Scientist: The surface our binder covers is a stretch of helices and neighbouring loops on a VapC family toxin, from a type II toxin-antitoxin system of Cyanophyceae.

The target sequence is: MSYVTTWCVITEACHILLKRTGTNAQQTFIHSLEIGAFEVFDLKVQDGKRISELMNQYSSLPMDLADASLIILAEHLGHGRILSVPAIKINHSVKRQKEE

The starting minibinder, 94 residues long, is: MSLADKFLERYEELVRRARKPGAPISLEKLKTGAYGQMIIFMAYSEKRFRRRLSKIFDEYFDKIAATDDEEEIERLFREALRRMEEVIERGRRQ

Co-folded model of the target and the binder:
Amino acid sequence: MSYVTTWCVITEACHILLKRTGTNAQQTFIHSLEIGAFEVFDLKVQDGKRISELMNQYSSLPMDLADASLIILAEHLGHGRILSVPAIKINHSVKRQKEE
Amino acid sequence: MSLADKFLERYEELVRRARKPGAPISLEKLKTGAYGQMIIFMAYSEKRFRRRLSKIFDEYFDKIAATDDEEEIERLFREALRRMEEVIERGRRQ
Repeated sequence: MSYVTTWCVITEACHILLKRTGTNAQQTFIHSLEIGAFEVFDLKVQDGKRISELMNQYSSLPMDLADASLIILAEHLGHGRILSVPAIKINHSVKRQKEE
Repeated sequence: MSLADKFLERYEELVRRARKPGAPISLEKLKTGAYGQMIIFMAYSEKRFRRRLSKIFDEYFDKIAATDDEEEIERLFREALRRMEEVIERGRRQ
């Protein structure tokens, strides 16, 4: 089973690691992708409109870019069994938003 | 297999792939691997749980940072994932 995330989430992880432990940890984390820590999904420019809509609809959370990117990934996987790999699909609000 | 079990299995596999015969693996790499997996685990969870998960992350980040023992790093990482998963499972039942 593939563990898939997005570059937005990876960027957030890098930010946390850089702030808390320094550049070596950030570099080590990025290098781990080469040995298969995660498969990384690329967003497209065309996703920007959908991302903005999501951020607006969930502004009270709020929804950040990393959150929105995982919803885009879930939509890309075609509603796949997110529950079997990550908890992305469990968010009930995501399901209602998608059905608009 | 639970989400925590999947992340633990991935961590163990990554450690195995990074290990070289006859040379100890860097504690920095082990700690960073654990931190990275916990961060991704939290990103995959529902937003409503993230404040509670973040508190668990902060606690175990400090504990892992303070240790110099490979087995203790893995034990703390496993414990952190179990506590995070318990938050999620308890929240979904309600």

Colleague: The structures and binding effects all come from computation, so they may be mistaken.

Scientist: Take Lys6→Asn in the binder's first helix, where the lysine rests against target Tyr3. What happens?

Colleague: The modelled interaction hardly changes, so the starting design remains the current lead. Asn6 makes no lasting contact, while binder Arg17 picks up target Gly36. The lysine's contact seems dispensable.

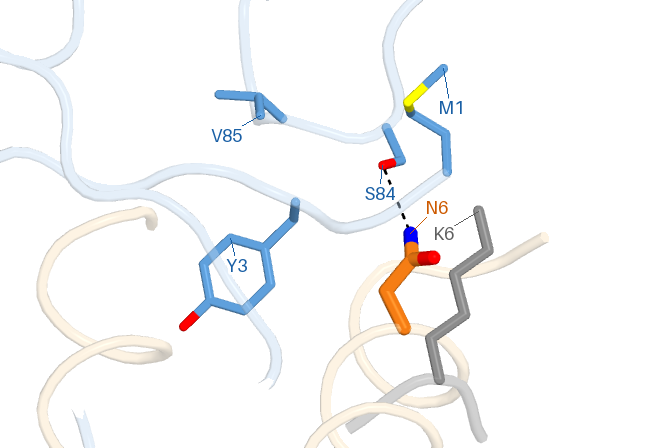
Lys6→Asn near target Tyr3, Ser84 and Val85, with the old side chain gray, the new one orange and target residues blue. Throughout, dashed lines are the polar contacts of just the one model drawn; only those that persist from model to model count as bonds in the text.

Scientist: And Gly36→Met in the binder's second helix? The glycine only grazes target Phe29.

Colleague: The modelled interaction gets much weaker, and the mutant has no reliable docked position. Glycine probably lets this helix lie close to the target, leaving no room for methionine.

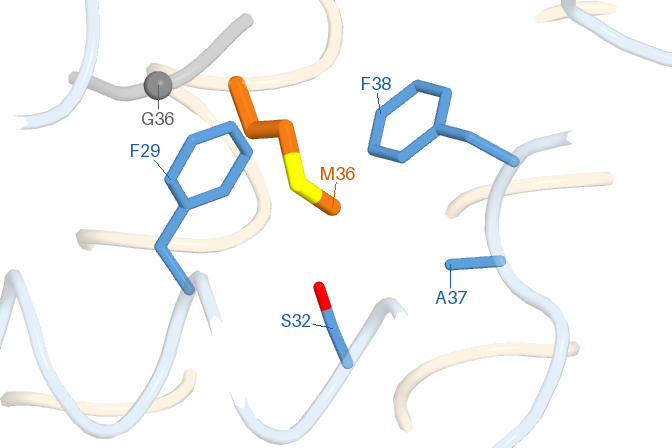
Gly36→Met with target Phe29, Ser32, Ala37 and Phe38.

Scientist: Binder Ile39, on the same helix, nestles among target Ala13, Ile16 and Leu17. What about Ile39→Val?

Colleague: That weakens the modelled interaction and leaves the placement uncertain. Valine is still hydrophobic but one carbon smaller, so it may underfill this nonpolar patch.

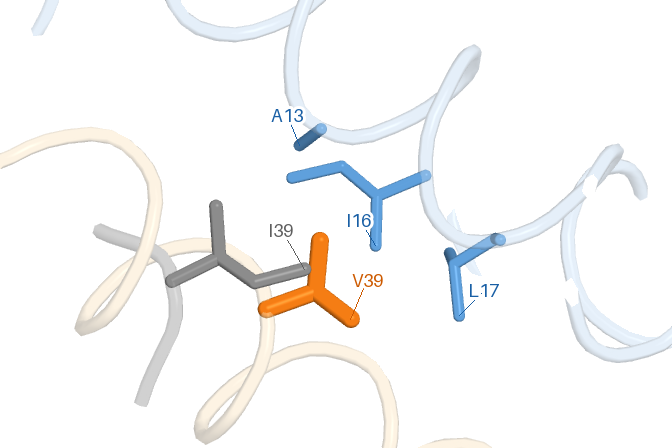
Ile39→Val with target Ala13, Ile16 and Leu17.

Scientist: Consider Phe7→Leu/Ile39→Lys. The isoleucine sits in that patch, and binder Phe7, in the first helix, leans on target Tyr3 and Phe38.

Colleague: The modelled interaction is far weaker, with no dependable pose. Lysine would bring a charge into a greasy site, and leucine gives up an aromatic ring. Either could hurt, and this mutant cannot separate them.

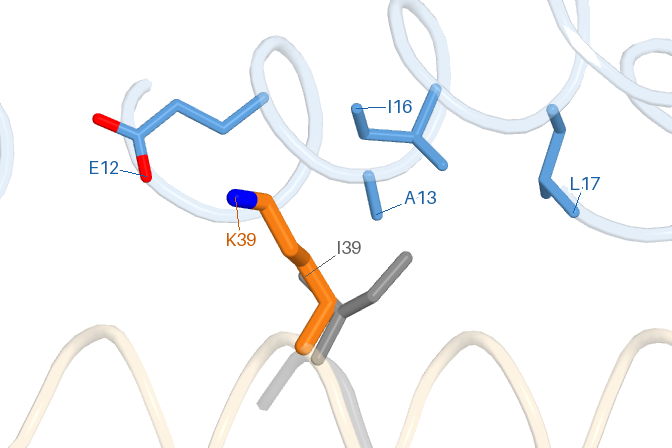
Ile39→Lys with target Glu12, Ala13, Ile16 and Leu17.

Scientist: How does Glu46→Asp/Phe61→Gly fare? Binder Glu46 is in a loop with no steady partner, while Phe61, in the third helix, lies against target Arg20 and Thr21.

Colleague: Here the modelled interaction gets weaker and the docking is unsettled. I suspect the glycine, which removes a broad contact surface and can loosen a helix, but neither substitution appears alone.

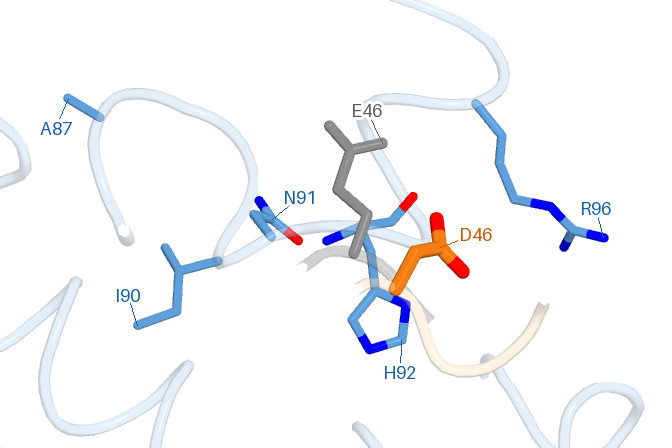
Glu46→Asp with target Ala87, Ile90, Asn91, His92 and Arg96.

Scientist: What does Phe7→Trp do to the binder's contact with target Tyr3 and Phe38?

Colleague: The modelled interaction gets stronger, and this mutant becomes the current lead. Trp7 meets the same aromatic partners, so its larger ring system probably covers them more fully.

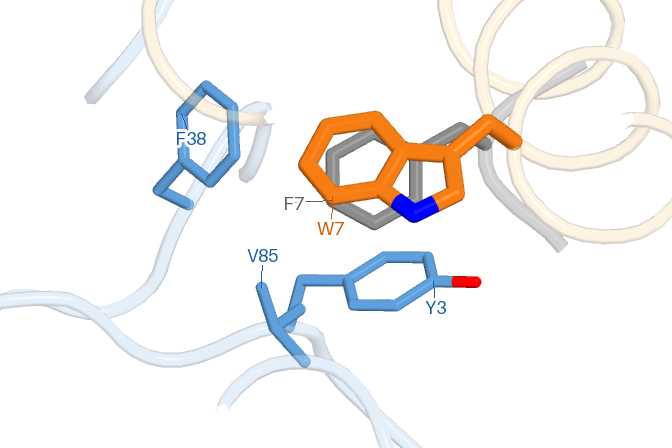
Phe7→Trp with target Tyr3, Phe38 and Val85.

Scientist: On that background, what about Tyr44→Arg/Asp58→Glu? Binder Tyr44, in the second helix, hydrogen-bonds to the backbone of target Val4 and touches Thr5, Leu70, Val85 and Ile88. Binder Asp58, in the third, forms a salt bridge with target Arg20.

Colleague: The modelled interaction stays about level, and neither substitution is kept. Arg44 retains the hydrogen bond and the Leu70 contact but loses the rest, while Glu58 preserves the salt bridge. Perhaps the polar links suffice, though opposing effects could also cancel.

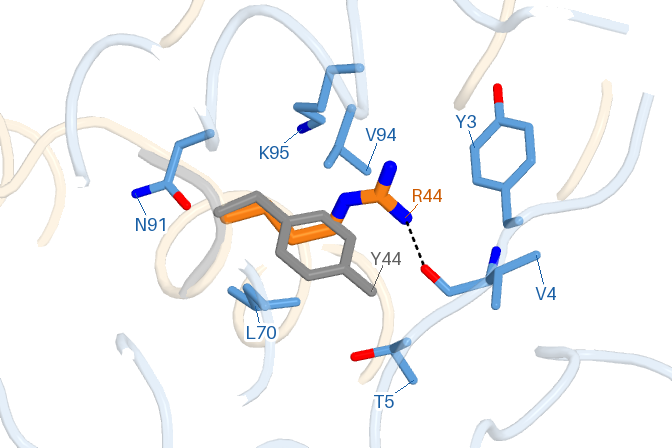
Tyr44→Arg with target Tyr3, Val4, Thr5 and Leu70.

Scientist: Binder Ala43, in the second helix, sits against target Val9. What comes of Ala43→Pro?

Colleague: A much weaker modelled interaction, without a trustworthy pose. Proline cannot donate a backbone hydrogen bond, so it probably distorts the helix where it meets the target.

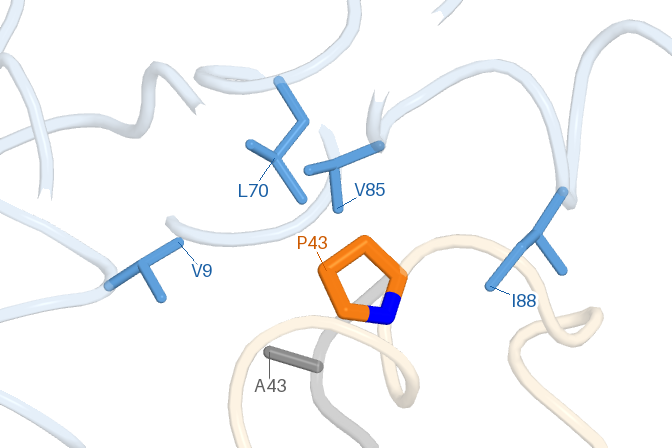
Ala43→Pro laid onto the earlier design's pose, with target Val9, Leu70, Val85 and Ile88.

Scientist: And Pro21→Glu, in a binder loop that has no steady target contact at that position?

Colleague: It makes no real difference to the modelled interaction, and the current lead stands. Glu21 finds no partner either, as one might expect away from the interface.

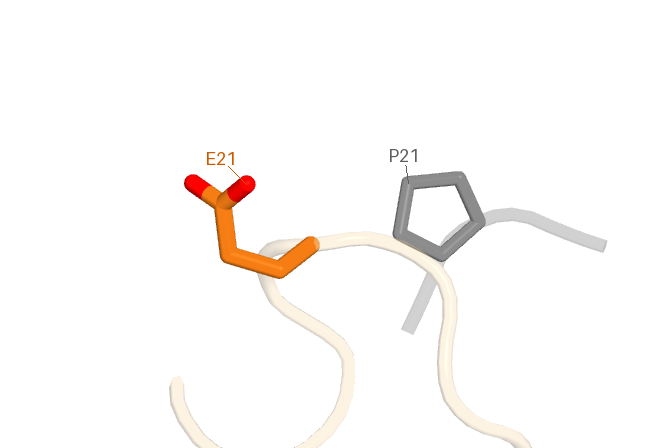
Pro21→Glu, with the old binder laid onto the new pose and no target residue close enough to draw.

Scientist: Binder Arg50, in the third helix, forms a salt bridge with target Asp67. What follows from Arg50→Gly?

Colleague: The modelled interaction weakens. The bridge disappears and the binder shifts: its Trp7 leaves target Phe38, and its Arg10 and Arg17 lose hydrogen bonds to the backbone of target Gly36 and Ile35. Such distant losses suggest that glycine's flexibility disturbs how the helices sit.

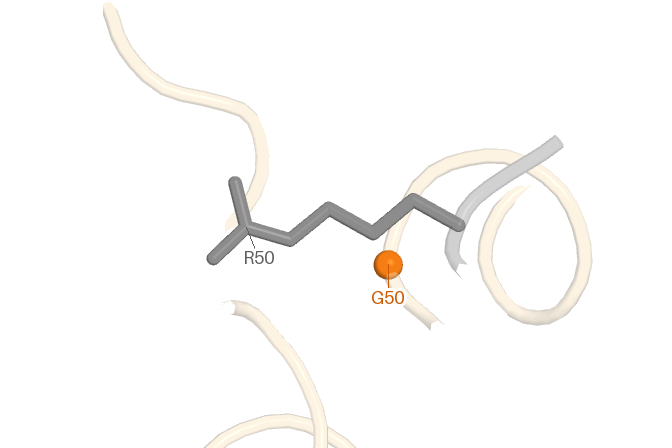
Arg50→Gly, with the old binder laid onto the new pose and no target residue close enough to draw.

Scientist: Nearby, binder Lys47 pairs with target Asp64 and Asp67. How about Lys47→Arg?

Colleague: The modelled interaction is essentially unchanged, so lysine stays. Arg47 keeps the Asp67 bridge, loses the one to Asp64, hydrogen-bonds to the backbone of target Leu61 and Pro62, and touches Met63. Either positive side chain seems to suit this acidic spot.

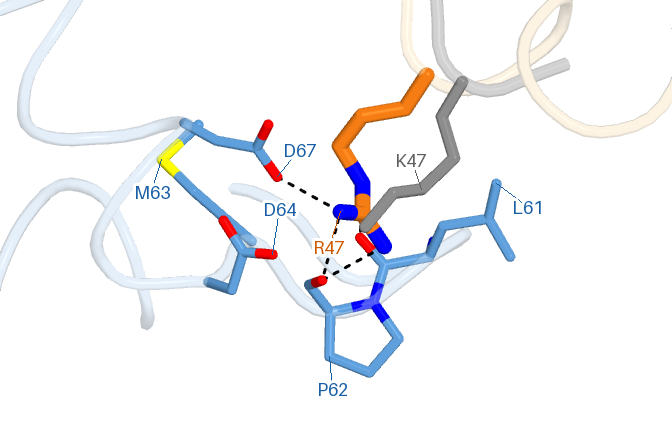
Lys47→Arg with target Leu61, Pro62, Met63, Asp64 and Asp67.

Scientist: Take Lys29→Met/Tyr44→Asn, both in the binder's second helix. Lys29 touches target Thr28, and Tyr44 has its Val4 hydrogen bond and its contacts with Thr5, Leu70, Val85 and Ile88.

Colleague: Together they strengthen the modelled interaction, and both enter the current lead. Met29 reaches target His31 as well as Thr28. Asn44 trades the tyrosine's contacts for target Ser84, with a backbone hydrogen bond. Binder Trp7, Ile40 and Lys47 also gain target Leu83, Val9 and Leu61, respectively. Methionine's uncharged chain and a smaller residue at 44 may allow a closer fit, but neither can be credited alone.

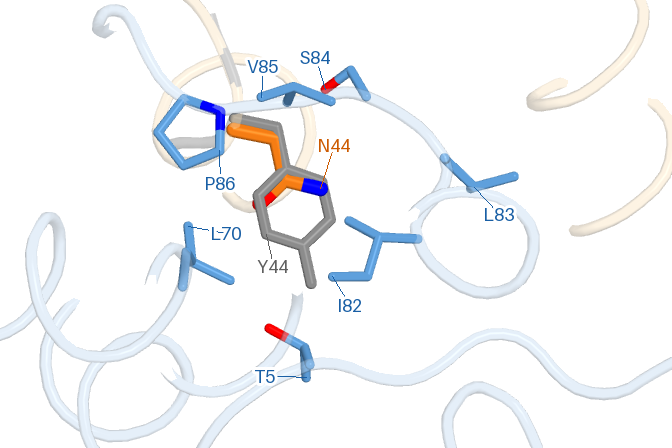
Tyr44→Asn with target Thr5, Leu70, Leu83, Ser84 and Val85.

Scientist: In the current lead, binder Lys6 just brushes target Leu83. What does Lys6→Arg give?

Colleague: Much the same modelled interaction, so it is not adopted. Arg6 only skims target Tyr3 and Leu83, and binder Lys47 loses target Leu61. As with asparagine, this position appears to matter little.

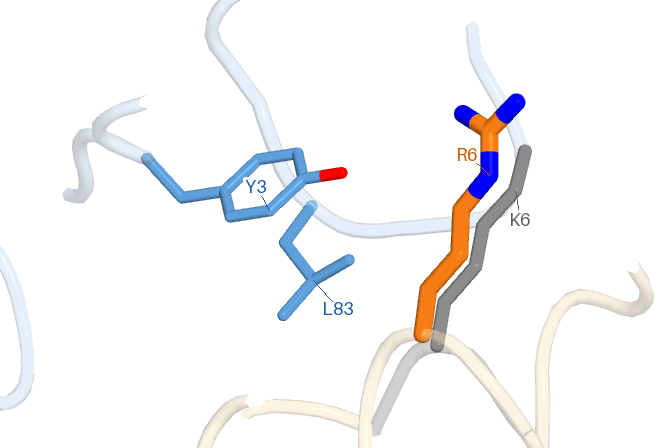
Lys6→Arg with target Tyr3 and Leu83.

Scientist: Return to binder Arg50 and its bridge to target Asp67. What about Arg50→Gln?

Colleague: The modelled interaction holds steady, and arginine is retained. Gln50 has no stable partner, while binder Asn44 gains a hydrogen bond to the backbone of target Leu83. The bridge therefore looks expendable here. Glutamine suits a helix, which supports flexibility as glycine's problem, although the two mutants have different backgrounds.

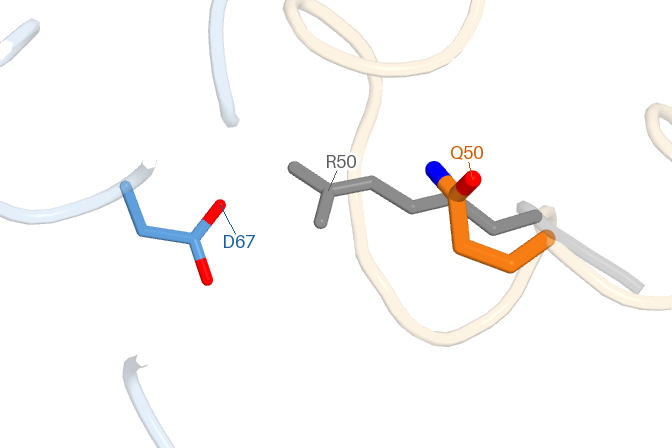
Arg50→Gln with target Asp67.

Scientist: What happens with Leu3→Val/Glu28→Lys? Binder Leu3, in the first helix, touches target Ser84. Binder Glu28, in the second, touches target Thr28 and hydrogen-bonds to the Ala25 backbone.

Colleague: The modelled interaction gets far weaker, and no convincing pose emerges. Lysine cannot accept a hydrogen bond from a backbone amide as glutamate can, and valine is shorter and less suited to a helix than leucine. Either or both could be responsible.

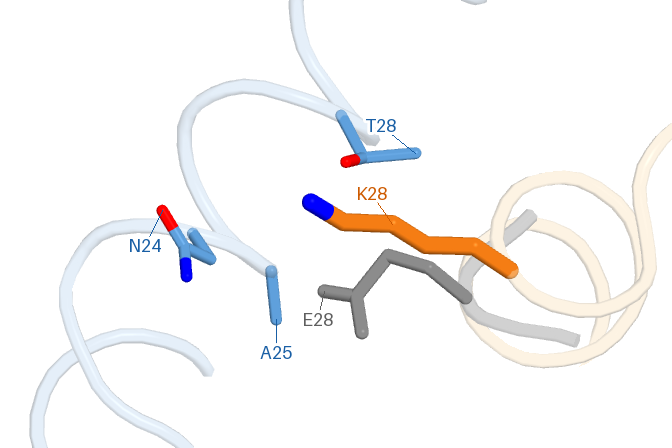
Glu28→Lys with target Asn24, Ala25 and Thr28.

Scientist: Binder Arg10, in the first helix, now lies against target Tyr3 and Leu83. What is the effect of Arg10→Asn?

Colleague: It yields a stronger modelled interaction and becomes the current lead. Asn10 hydrogen-bonds to the backbone of target Ala37. Binder Met29 adds target Ser32 and Asn44 bonds to the Leu83 backbone, though Lys47 loses Leu61. A short amide may fit against this target loop better than a long, charged chain.

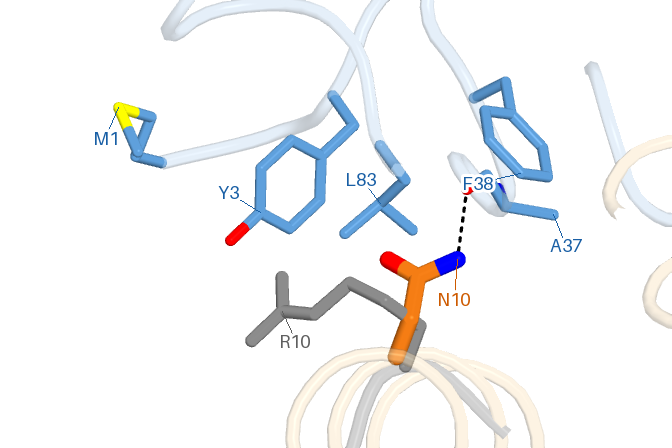
Arg10→Asn with target Tyr3, Ala37, Phe38 and Leu83.

Scientist: Which design comes out best overall?

Colleague: That one, carrying Phe7→Trp/Arg10→Asn/Lys29→Met/Tyr44→Asn. Its modelled interaction is far stronger than the starting design's, and the interface is predicted with confidence.

Its sequence is: MSLADKWLENYEELVRRARKPGAPISLEMLKTGAYGQMIIFMANSEKRFRRRLSKIFDEYFDKIAATDDEEEIERLFREALRRMEEVIERGRRQ

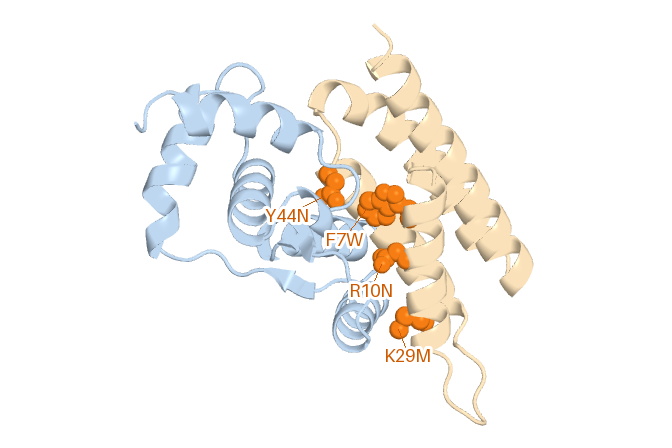
The whole final complex, with the target pale blue, the binder pale orange and the side chains that differ from the start as orange spheres.

Scientist: So what does this target want from a binder?

Colleague: The predictions favor a closely fitting second helix, with Gly36 beside target Phe29, Ile39 against target Ala13, Ile16 and Leu17, and Ala43 against target Val9. They also favor a large aromatic at binder position 7, facing target Phe38 and Leu83, and a short amide at 10 for the target Ala37 backbone. Binder Met29 and Asn44 are favored as a pair.

Around those, the best model keeps a positive residue at binder position 47 for target Asp64 and Asp67, and an acidic one at 58 for target Arg20. Binder Leu3, Glu28 and Phe61 look worth preserving, though their evidence comes only from double mutants. Binder positions 6 and 21 appear tolerant, and 50 accepts glutamine. The predictions argue against bulk at 36, a smaller or probably a charged residue at 39, proline at 43, and glycine in the third helix.